Designing a minibinder for SsrA-binding protein

An arginine stands at the start of a helix on SsrA-binding protein from the Microgenomates group, beside strands that mix nonpolar side chains with lysines. This is the site our 91-residue minibinder faces. Every structure and change in binding here comes from computation, and none has been observed in an experiment.

Target: MKAVNKKALSDYEVLDKWQAGIVLTGAEVKSAKKGALSMSGSRVVVLDDGGKEEVWVVGMQISPYEYSGDEEYDPVRRRKLLLRRDEVHEMAGKMRQKGLTVVPLKCYNSRGLIKVELALVRGKKKYEKREELRKRSEKREIEQAYKKRRLN

Starting binder: MLSEESRKKLKEAGLVEELEEALSSEGADDETIEDYIDALDNAIDNPESDFEEAEQILNFILDEVPEDKKIVRKKAKSVKERLKKLQKEEQ

Modelled complex:
């Protein structure tokens, strides 16, 4: 399985990436494998607990896999992320820069483990989005023209 | 879910401590693995955790441990088996 945060890719410029484990309950693992999750509007926070930095994702929604009758399940509960300690320090340091944040881009299964690709991002301006779309269209037209010349 | 009794049994068995000792004995302990072991210990203490959550953290630890650290890998598998045994006893 692989889920992609298309909203984030549309809204943000990606500056750096990390891969993290995500700690889920057994039911959440089953839901995630079926793609019953949403990363839209989610973000990463780093919390200092007694001088030890902990990384969490907030706002990620994981639907319940089966009806358990447990009305106290919070589908947007915060979830712990597992990264290498040097990556935690690097990410936390870069997040202090003005205008930068970390968001999940992808959630995927790797060898039976659910992992999340995290990205250091900044917001795209309206002009940058229009220019990106124009460049994609222009590149496609150039490629089509080039192919026609070579075939002829 | 882990019951209060199962959490107490896991703590009294010293499973986290045994894993830490194996890591130190093979020179495989590092700050990243220490963080993952802390996450495992916290999951064992959390009444909202289940057996699969603890098992997943053990699998993340195994993913970080080099394959040539055979004592550590055997100990982690033994801890996983004990978790599964406790899970069956609660069914």
């Amino acid at each position: 399985m692989k889920a992609v945060n298309k909203k984030a890719l549309s809204d943000y410029e990606v500056l750096d990436k990390w891969q993290a484990g995500i700690v889920l309950t057994g039911a959440e693992v089953k839901s995630a494998k079926k793609g019953a999750l949403s990363m839209s509007g989610s973000r990463v926070v780093v919390l200092d607990d007694g001088g030890k930095e902990e990384v969490w994702v907030v706002g990620m929604q994981i639907s319940p896999y089966e009806y358990s009758g447990d009305e106290e399940y919070d589908p947007v509960r915060r979830r712990k992320l597992l990264l290498r300690r040097d990556e935690v320090h690097e990410m936390a340091g870069k997040m202090r820069q003005k205008g930068l944040t970390v968001v999940p881009l992808k959630c995927y299964n790797s060898r039976g483990l659910i992992k999340v690709e995290l990205a250091l991002v900044r917001g795209k301006k309206k002009y940058e989005k229009r220019e990106e779309l124009r460049k994609r269209s222009e590149k496609r037209e150039i490629e089509q023209a080039y192919k026609k010349r070579r075939l002829n | 879910m882990l019951s209060e009794e199962s959490r107490k049994k896991l703590k009294e068995a010293g499973l986290v401590e045994e894993l830490e000792e194996a890591l130190s004995s093979e020179g495989a302990d590092d700050e990243t693995i220490e963080d993952y072991i802390d996450a495992l210990d916290n999951a064992i203490d959390n009444p909202e955790s289940d057996f699969e959550e603890a098992e997943q953290i053990l699998n993340f630890i195994l993913d970080e441990v080099p394959e040539d650290k055979k004592i550590v890998r055997k100990k982690a598998k033994s801890v996983k088996e004990r978790l599964k045994k406790l899970q069956k006893e609660e069914q």

Edits are always in the binder, and the target's residues are marked as such. Each variant is made from the incumbent, the best design so far, and compared with it.

Problem. E31 forms a salt bridge with target R85, and Q56 hydrogen-bonds to the backbone of target L24. What follows from E31K and Q56E?

Solution. Predicted affinity falls sharply, and the binder cannot be placed reliably. Lysine may repel the arginine, while glutamate lacks glutamine's hydrogen-bond donor.

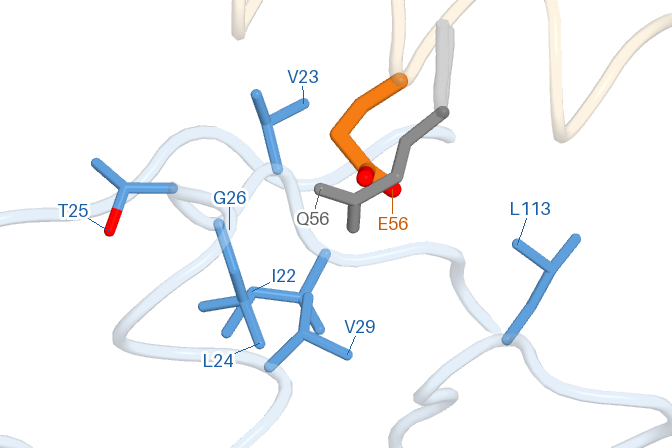
Q56E near target L24 and T25, with the old side chain gray, the new one orange and target residues blue. Dashes in these pictures mark polar contacts in a single prediction; the description keeps to bonds found in a majority of the models.

Problem. E53 lies against target V23 and L24, D63 pairs with target K115, and E64 grazes target R84. What do E53N, D63A and E64N do?

Solution. The variant is far less likely to bind, by the model, and its pose is uncertain. Removing three acids plausibly weakens attraction to this basic site.

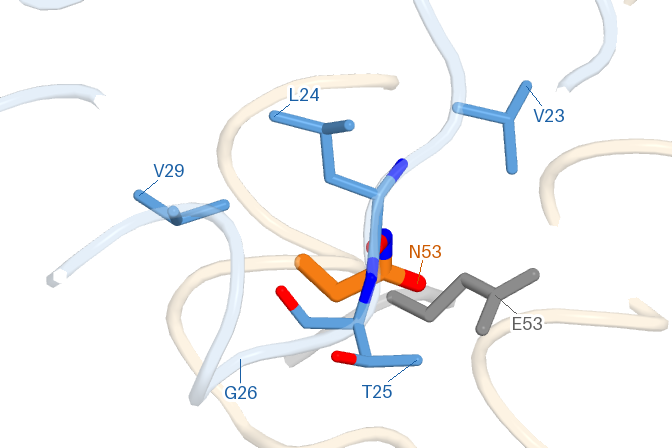
E53N near target V23, L24 and T25.

Problem. E31 and D35 both pair with target R85, D35 also with target K52, and loop residue D50 hydrogen-bonds to the backbone of target G26. How do E31Y, D35W and D50Q fare?

Solution. Predicted affinity is much lower, with no dependable pose. Two bulky rings may crowd the area where salt bridges stood.

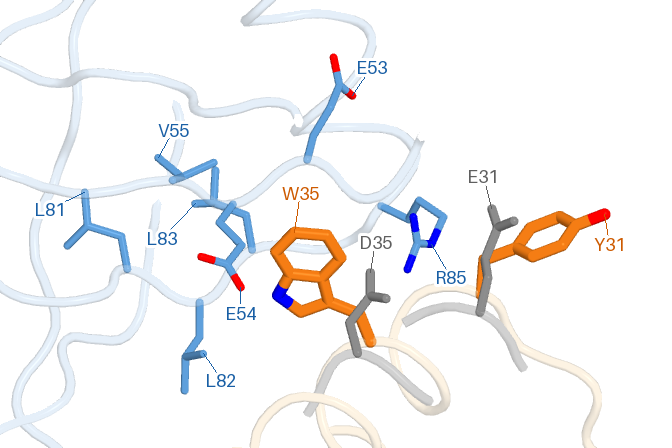
D35W and E31Y near target L82, L83 and R85.

Problem. T32 touches target R84 and the backbone of R85, D35 has its salt bridges, N42 grazes target K80, and F60 covers target G21, L82, L113 and K115. What about T32N, D35I, N42D and F60M?

Solution. Predicted affinity rises, and all four edits enter the incumbent. N32 hydrogen-bonds to the backbone of target R85 and D86 and to the D86 side chain. I35 meets target L82 and V88, D42 pairs with target K80 despite the nearby target E54, and M60 keeps the phenylalanine's contacts except target K115. Binder D29 and E34 gain salt bridges as E31 and D38 lose theirs. Added hydrogen bonds and nonpolar burial probably help, though no edit can be credited alone.

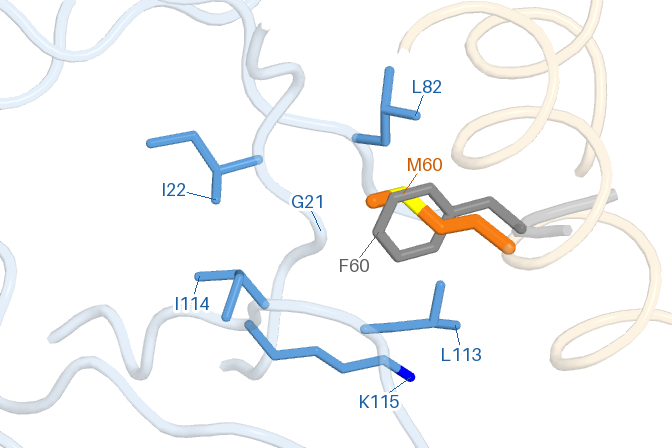
F60M near target G21, L82 and L113.

Problem. I35 touches target L82 and V88, Y36 target L82 and L83, D38 target K52, and E52 target G26. What comes of I35N, Y36M, D38N and E52S?

Solution. Predicted affinity drops steeply. N35 hydrogen-bonds to the backbone of target L83, but the other three new side chains only brush the target. That bond seems poor compensation for the lost packing.

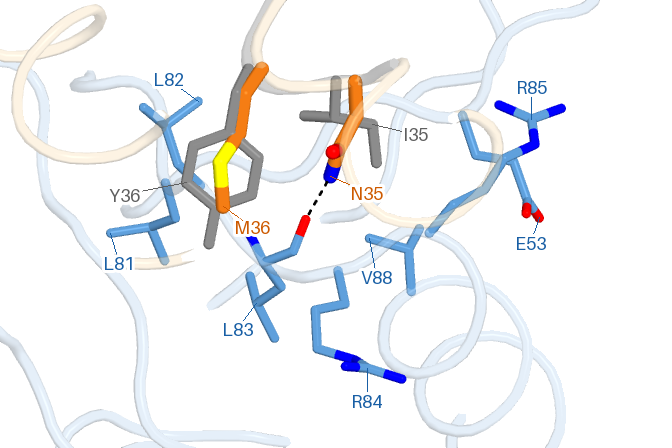
I35N and Y36M near target L82, L83 and V88.

Problem. D29 pairs with target R84 and D42 with target K80, while D38 touches target K52 and E53 target V23. Where do D29T, D38F, D42Q and E53R lead?

Solution. By the model, binding is much less likely, and no clear pose emerges. Losing four acids and adding an arginine probably suits these basic neighbours badly.

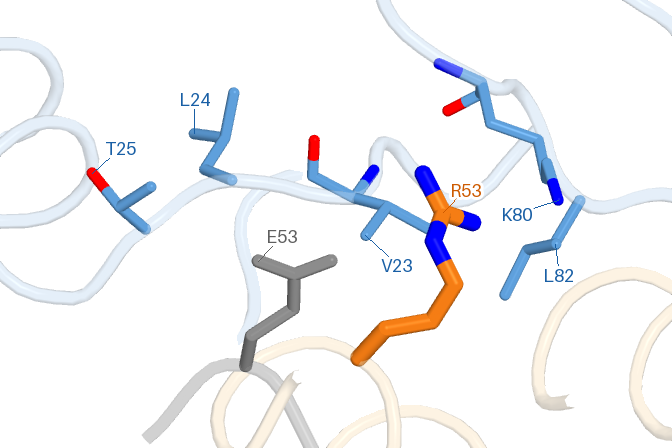
E53R laid onto the incumbent's pose, near target V23, T25 and K80.

Problem. D29 pairs with target R84, D63 with target R111 and K115, and D50 sits against target T25 and G26. What is the effect of D29E, D50L and D63E?

Solution. Predicted affinity is far lower and the placement unresolved. Leucine cannot make aspartate's hydrogen bond, and the longer acids may misalign their salt bridges.

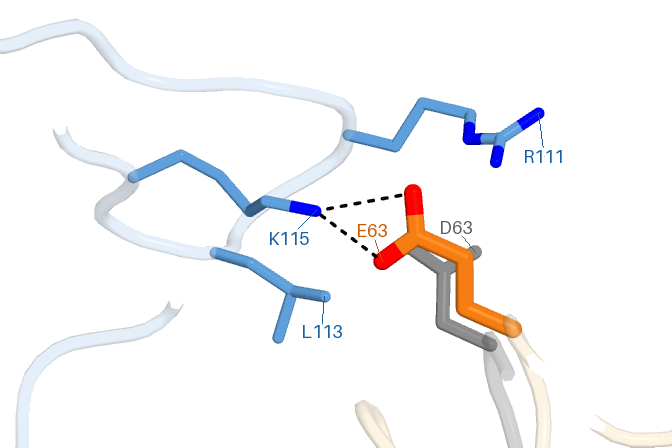
D63E near target R111, L113 and K115.

Problem. E31 now only skims target R85, E53 touches target V23, and E64 pairs with target R84. How does the binder take E31R, E53L and E64D?

Solution. Predicted affinity falls a long way, leaving the pose in doubt. The new arginine may repel target R85, and the shorter acid may not reach target R84.

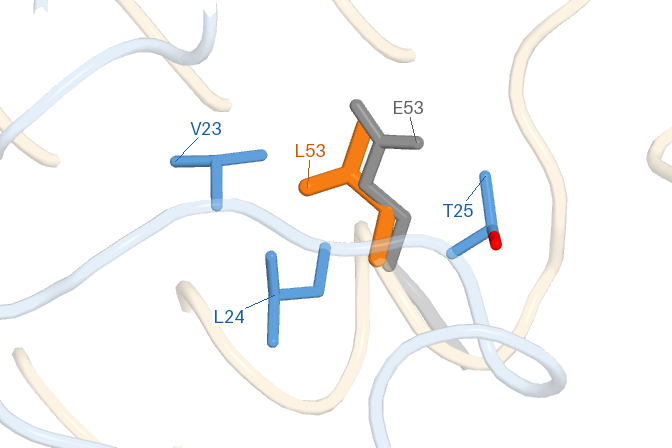
E53L laid onto the incumbent's pose, near target V23, L24 and T25.

Problem. N32 bonds to target R85 and D86, M60 covers target G21, L82 and L113, and D63 pairs with target R111 and K115. What happens with N32E, M60I and D63W?

Solution. The model rates binding far less likely and settles on no pose. Glutamate would bring like charge to target D86, and tryptophan cannot form salt bridges.

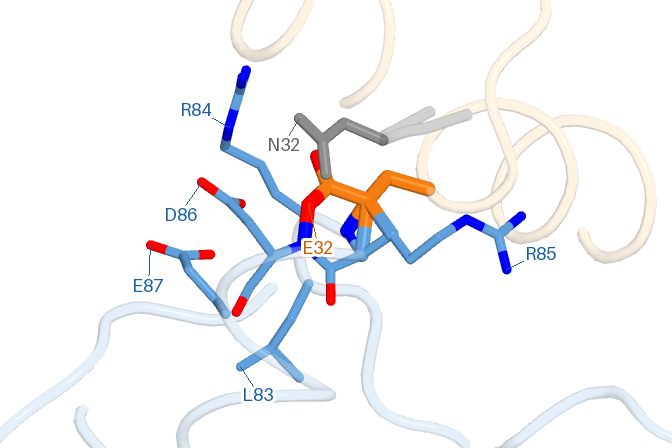
N32E near target R84, R85 and D86.

Problem. D29 pairs with target R84 and E34 with target R85, which E31 skims, while I57 touches target V23 and L82. What do D29S, E31M, E34R and I57W bring?

Solution. They bring much lower predicted affinity and no trustworthy pose. Arginine facing arginine, or a tryptophan too large for its space, could be responsible.

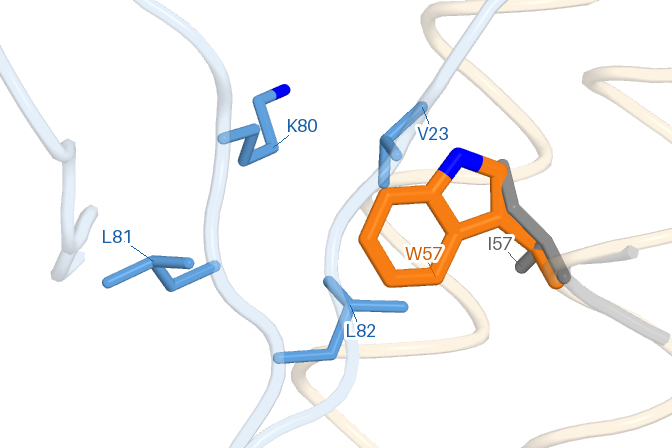
I57W laid onto the incumbent's pose, near target V23 and L82.

Problem. A39 grazes target K80 and L82, E53 and I57 touch target V23, and E64 pairs with target R84. What of A39P, E53K, I57F and E64Y?

Solution. Predicted affinity plunges, and the pose is undetermined. Proline may distort the binder's third helix, and tyrosine gives up a salt bridge.

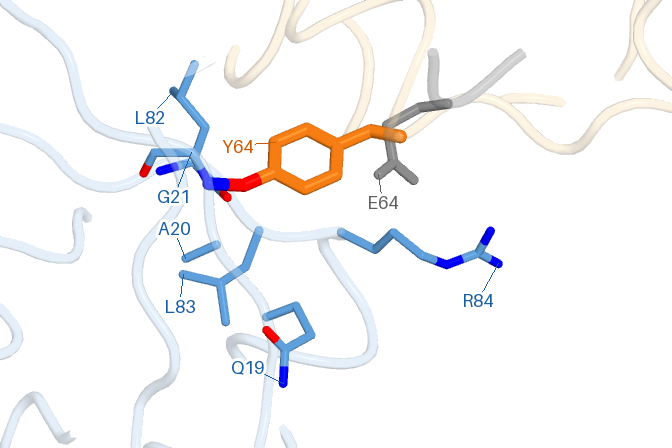
E64Y near target L82, L83 and R84.

Problem. D29, E34 and D42 pair with target R84, R85 and K80 respectively, and E52 touches target G26. How do D29F, E34Q, D42E and E52D compare?

Solution. This variant is much less likely to bind, by the model, and has no reliable placement. Two charges disappear, and a longer acid at 42 may approach target E54 too closely.

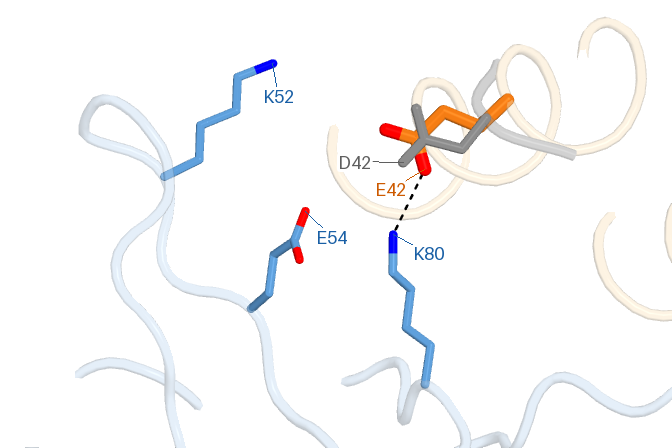
D42E near target K52, E54 and K80.

Problem. I35 meets target L82 and V88, E53 touches target V23, and D42 and E64 pair with target K80 and R84. What results from I35M, D42G, E53L and E64R?

Solution. Predicted affinity is far lower, with the pose again unclear. Glycine may loosen the helix, and the new arginine would face target R84.

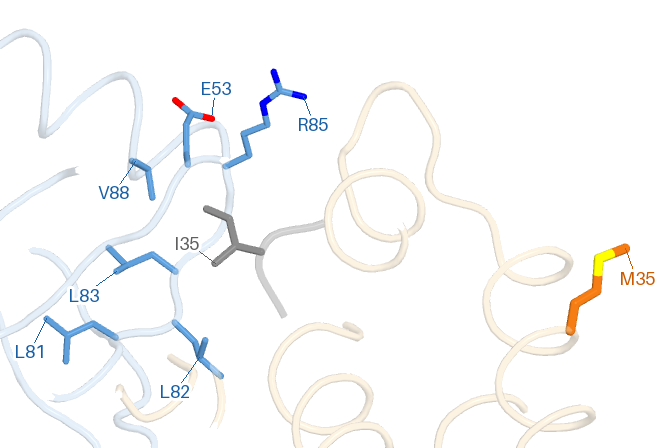
I35M laid onto the incumbent's pose, near target L82, R85 and V88.

Problem. E34 pairs with target R85, while E48 and S78 have no lasting target contact. What do E34S, E48K and S78K do?

Solution. Predicted affinity is higher, and all three edits carry forward. S34 only brushes target R85, and neither lysine holds a contact. The contacts do not explain the gain, but that salt bridge appears dispensable.

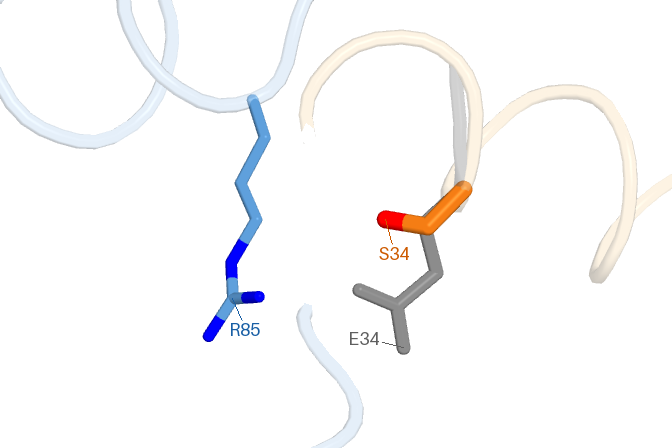
E34S near target R85.

Problem. E31 skims target R85, N32 bonds to target R85 and D86, Q56 bonds to target L24, and I57 touches target V23 and L82. What follows from E31F, N32D, Q56N and I57Y?

Solution. A large fall in predicted affinity follows, without a credible pose. Aspartate has asparagine's shape but lacks its donor, and the shorter amide at 56 may miss the target backbone.

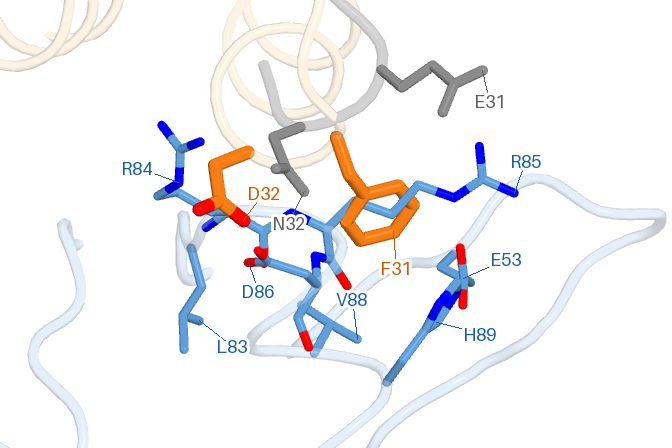
N32D and E31F laid onto the incumbent's pose, near target R84, R85 and D86.

Problem. N32 bonds to target R85 and D86, S34 brushes target R85, D50 bonds to target G26, and E64 pairs with target R84. How do N32Q, S34T, D50N and E64D fare?

Solution. Binding becomes far less likely, by the model, and the pose is lost. Each edit is conservative, which suggests that exact reach or charge matters at one or more of these positions.

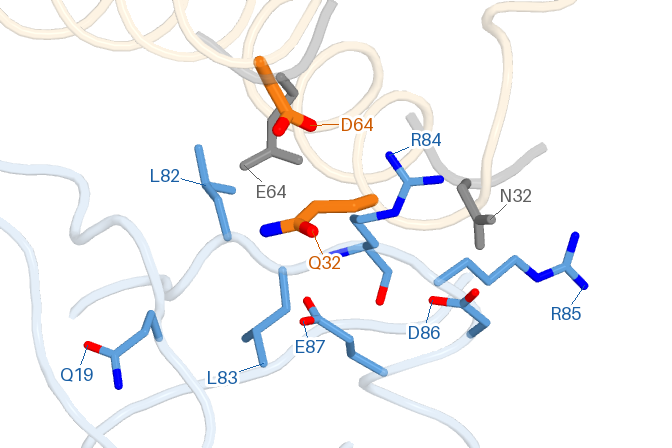
N32Q and E64D laid onto the incumbent's pose, near target R84, R85 and D86.

Problem. E53 touches target V23, while E5 and E81 have no persistent contact. What about E5K, E53M and E81K?

Solution. Predicted affinity is about unchanged, so the incumbent stays. M53 spreads across target V23, L24 and T25, and the lysines remain off the interface. Losses elsewhere, including D63's salt bridge to target K115, may offset the extra packing.

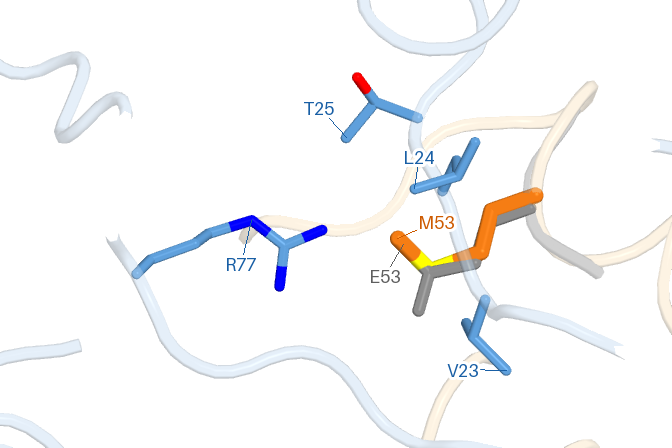
E53M near target V23, L24 and T25.

Problem. Neither L2, near the chain's start, nor D30, in the third helix, keeps a target contact. What is the effect of L2I and D30V?

Solution. Predicted affinity rises, and both edits are kept. Neither new side chain contacts the target steadily. Elsewhere Q56 gains target L113, while D29 loses its salt bridge and M60 leaves target L82. These shifts do not clearly explain the result, so the effect may be indirect.

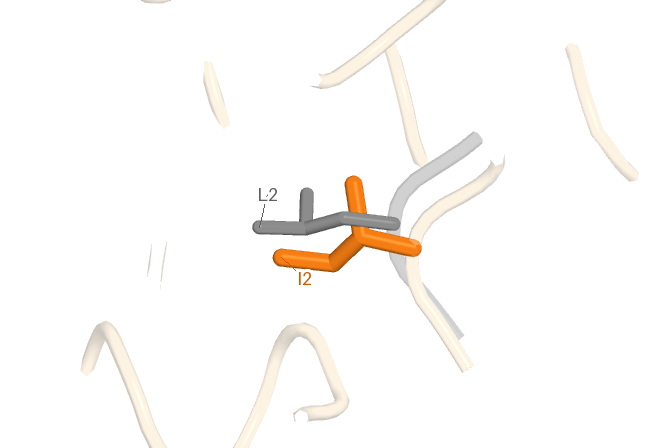
L2I, with no target residue close enough to be drawn.

This variant is the overall best, with predicted affinity far higher than at the start and a confidently modelled interface. It carries L2I, D30V, T32N, E34S, D35I, N42D, E48K, F60M and S78K.

Final binder: MISEESRKKLKEAGLVEELEEALSSEGADVENISIYIDALDDAIDNPKSDFEEAEQILNMILDEVPEDKKIVRKKAKKVKERLKKLQKEEQ

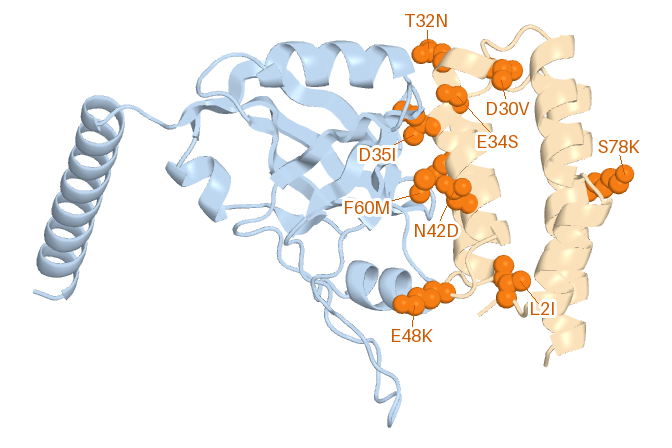
The final complex, with the target pale blue, the binder pale orange and side chains changed from the start as orange spheres.

What does this target want? Because edits came in groups, advice on single positions is an inference. The predictions favor a nonpolar centre on the binder's third and fourth helices, with I35, Y36 and I57 around target L82, and M60 over target G21 and L113. They favor polar side chains of the right reach at the edges: N32 at target R85 and D86, D50 at target G26, and Q56 at target L24. Acids suit the basic rim, with E31 facing target R85, D42 facing K80, D63 facing R111 and K115, and E64 facing R84. Serine serves at 34, and methionine appears tolerated at 53.

The predictions argue against positive charges facing that rim, aromatic rings at 31, 35 or 57, proline within an interface helix, and even small changes of length or charge at 32, 50 and 64.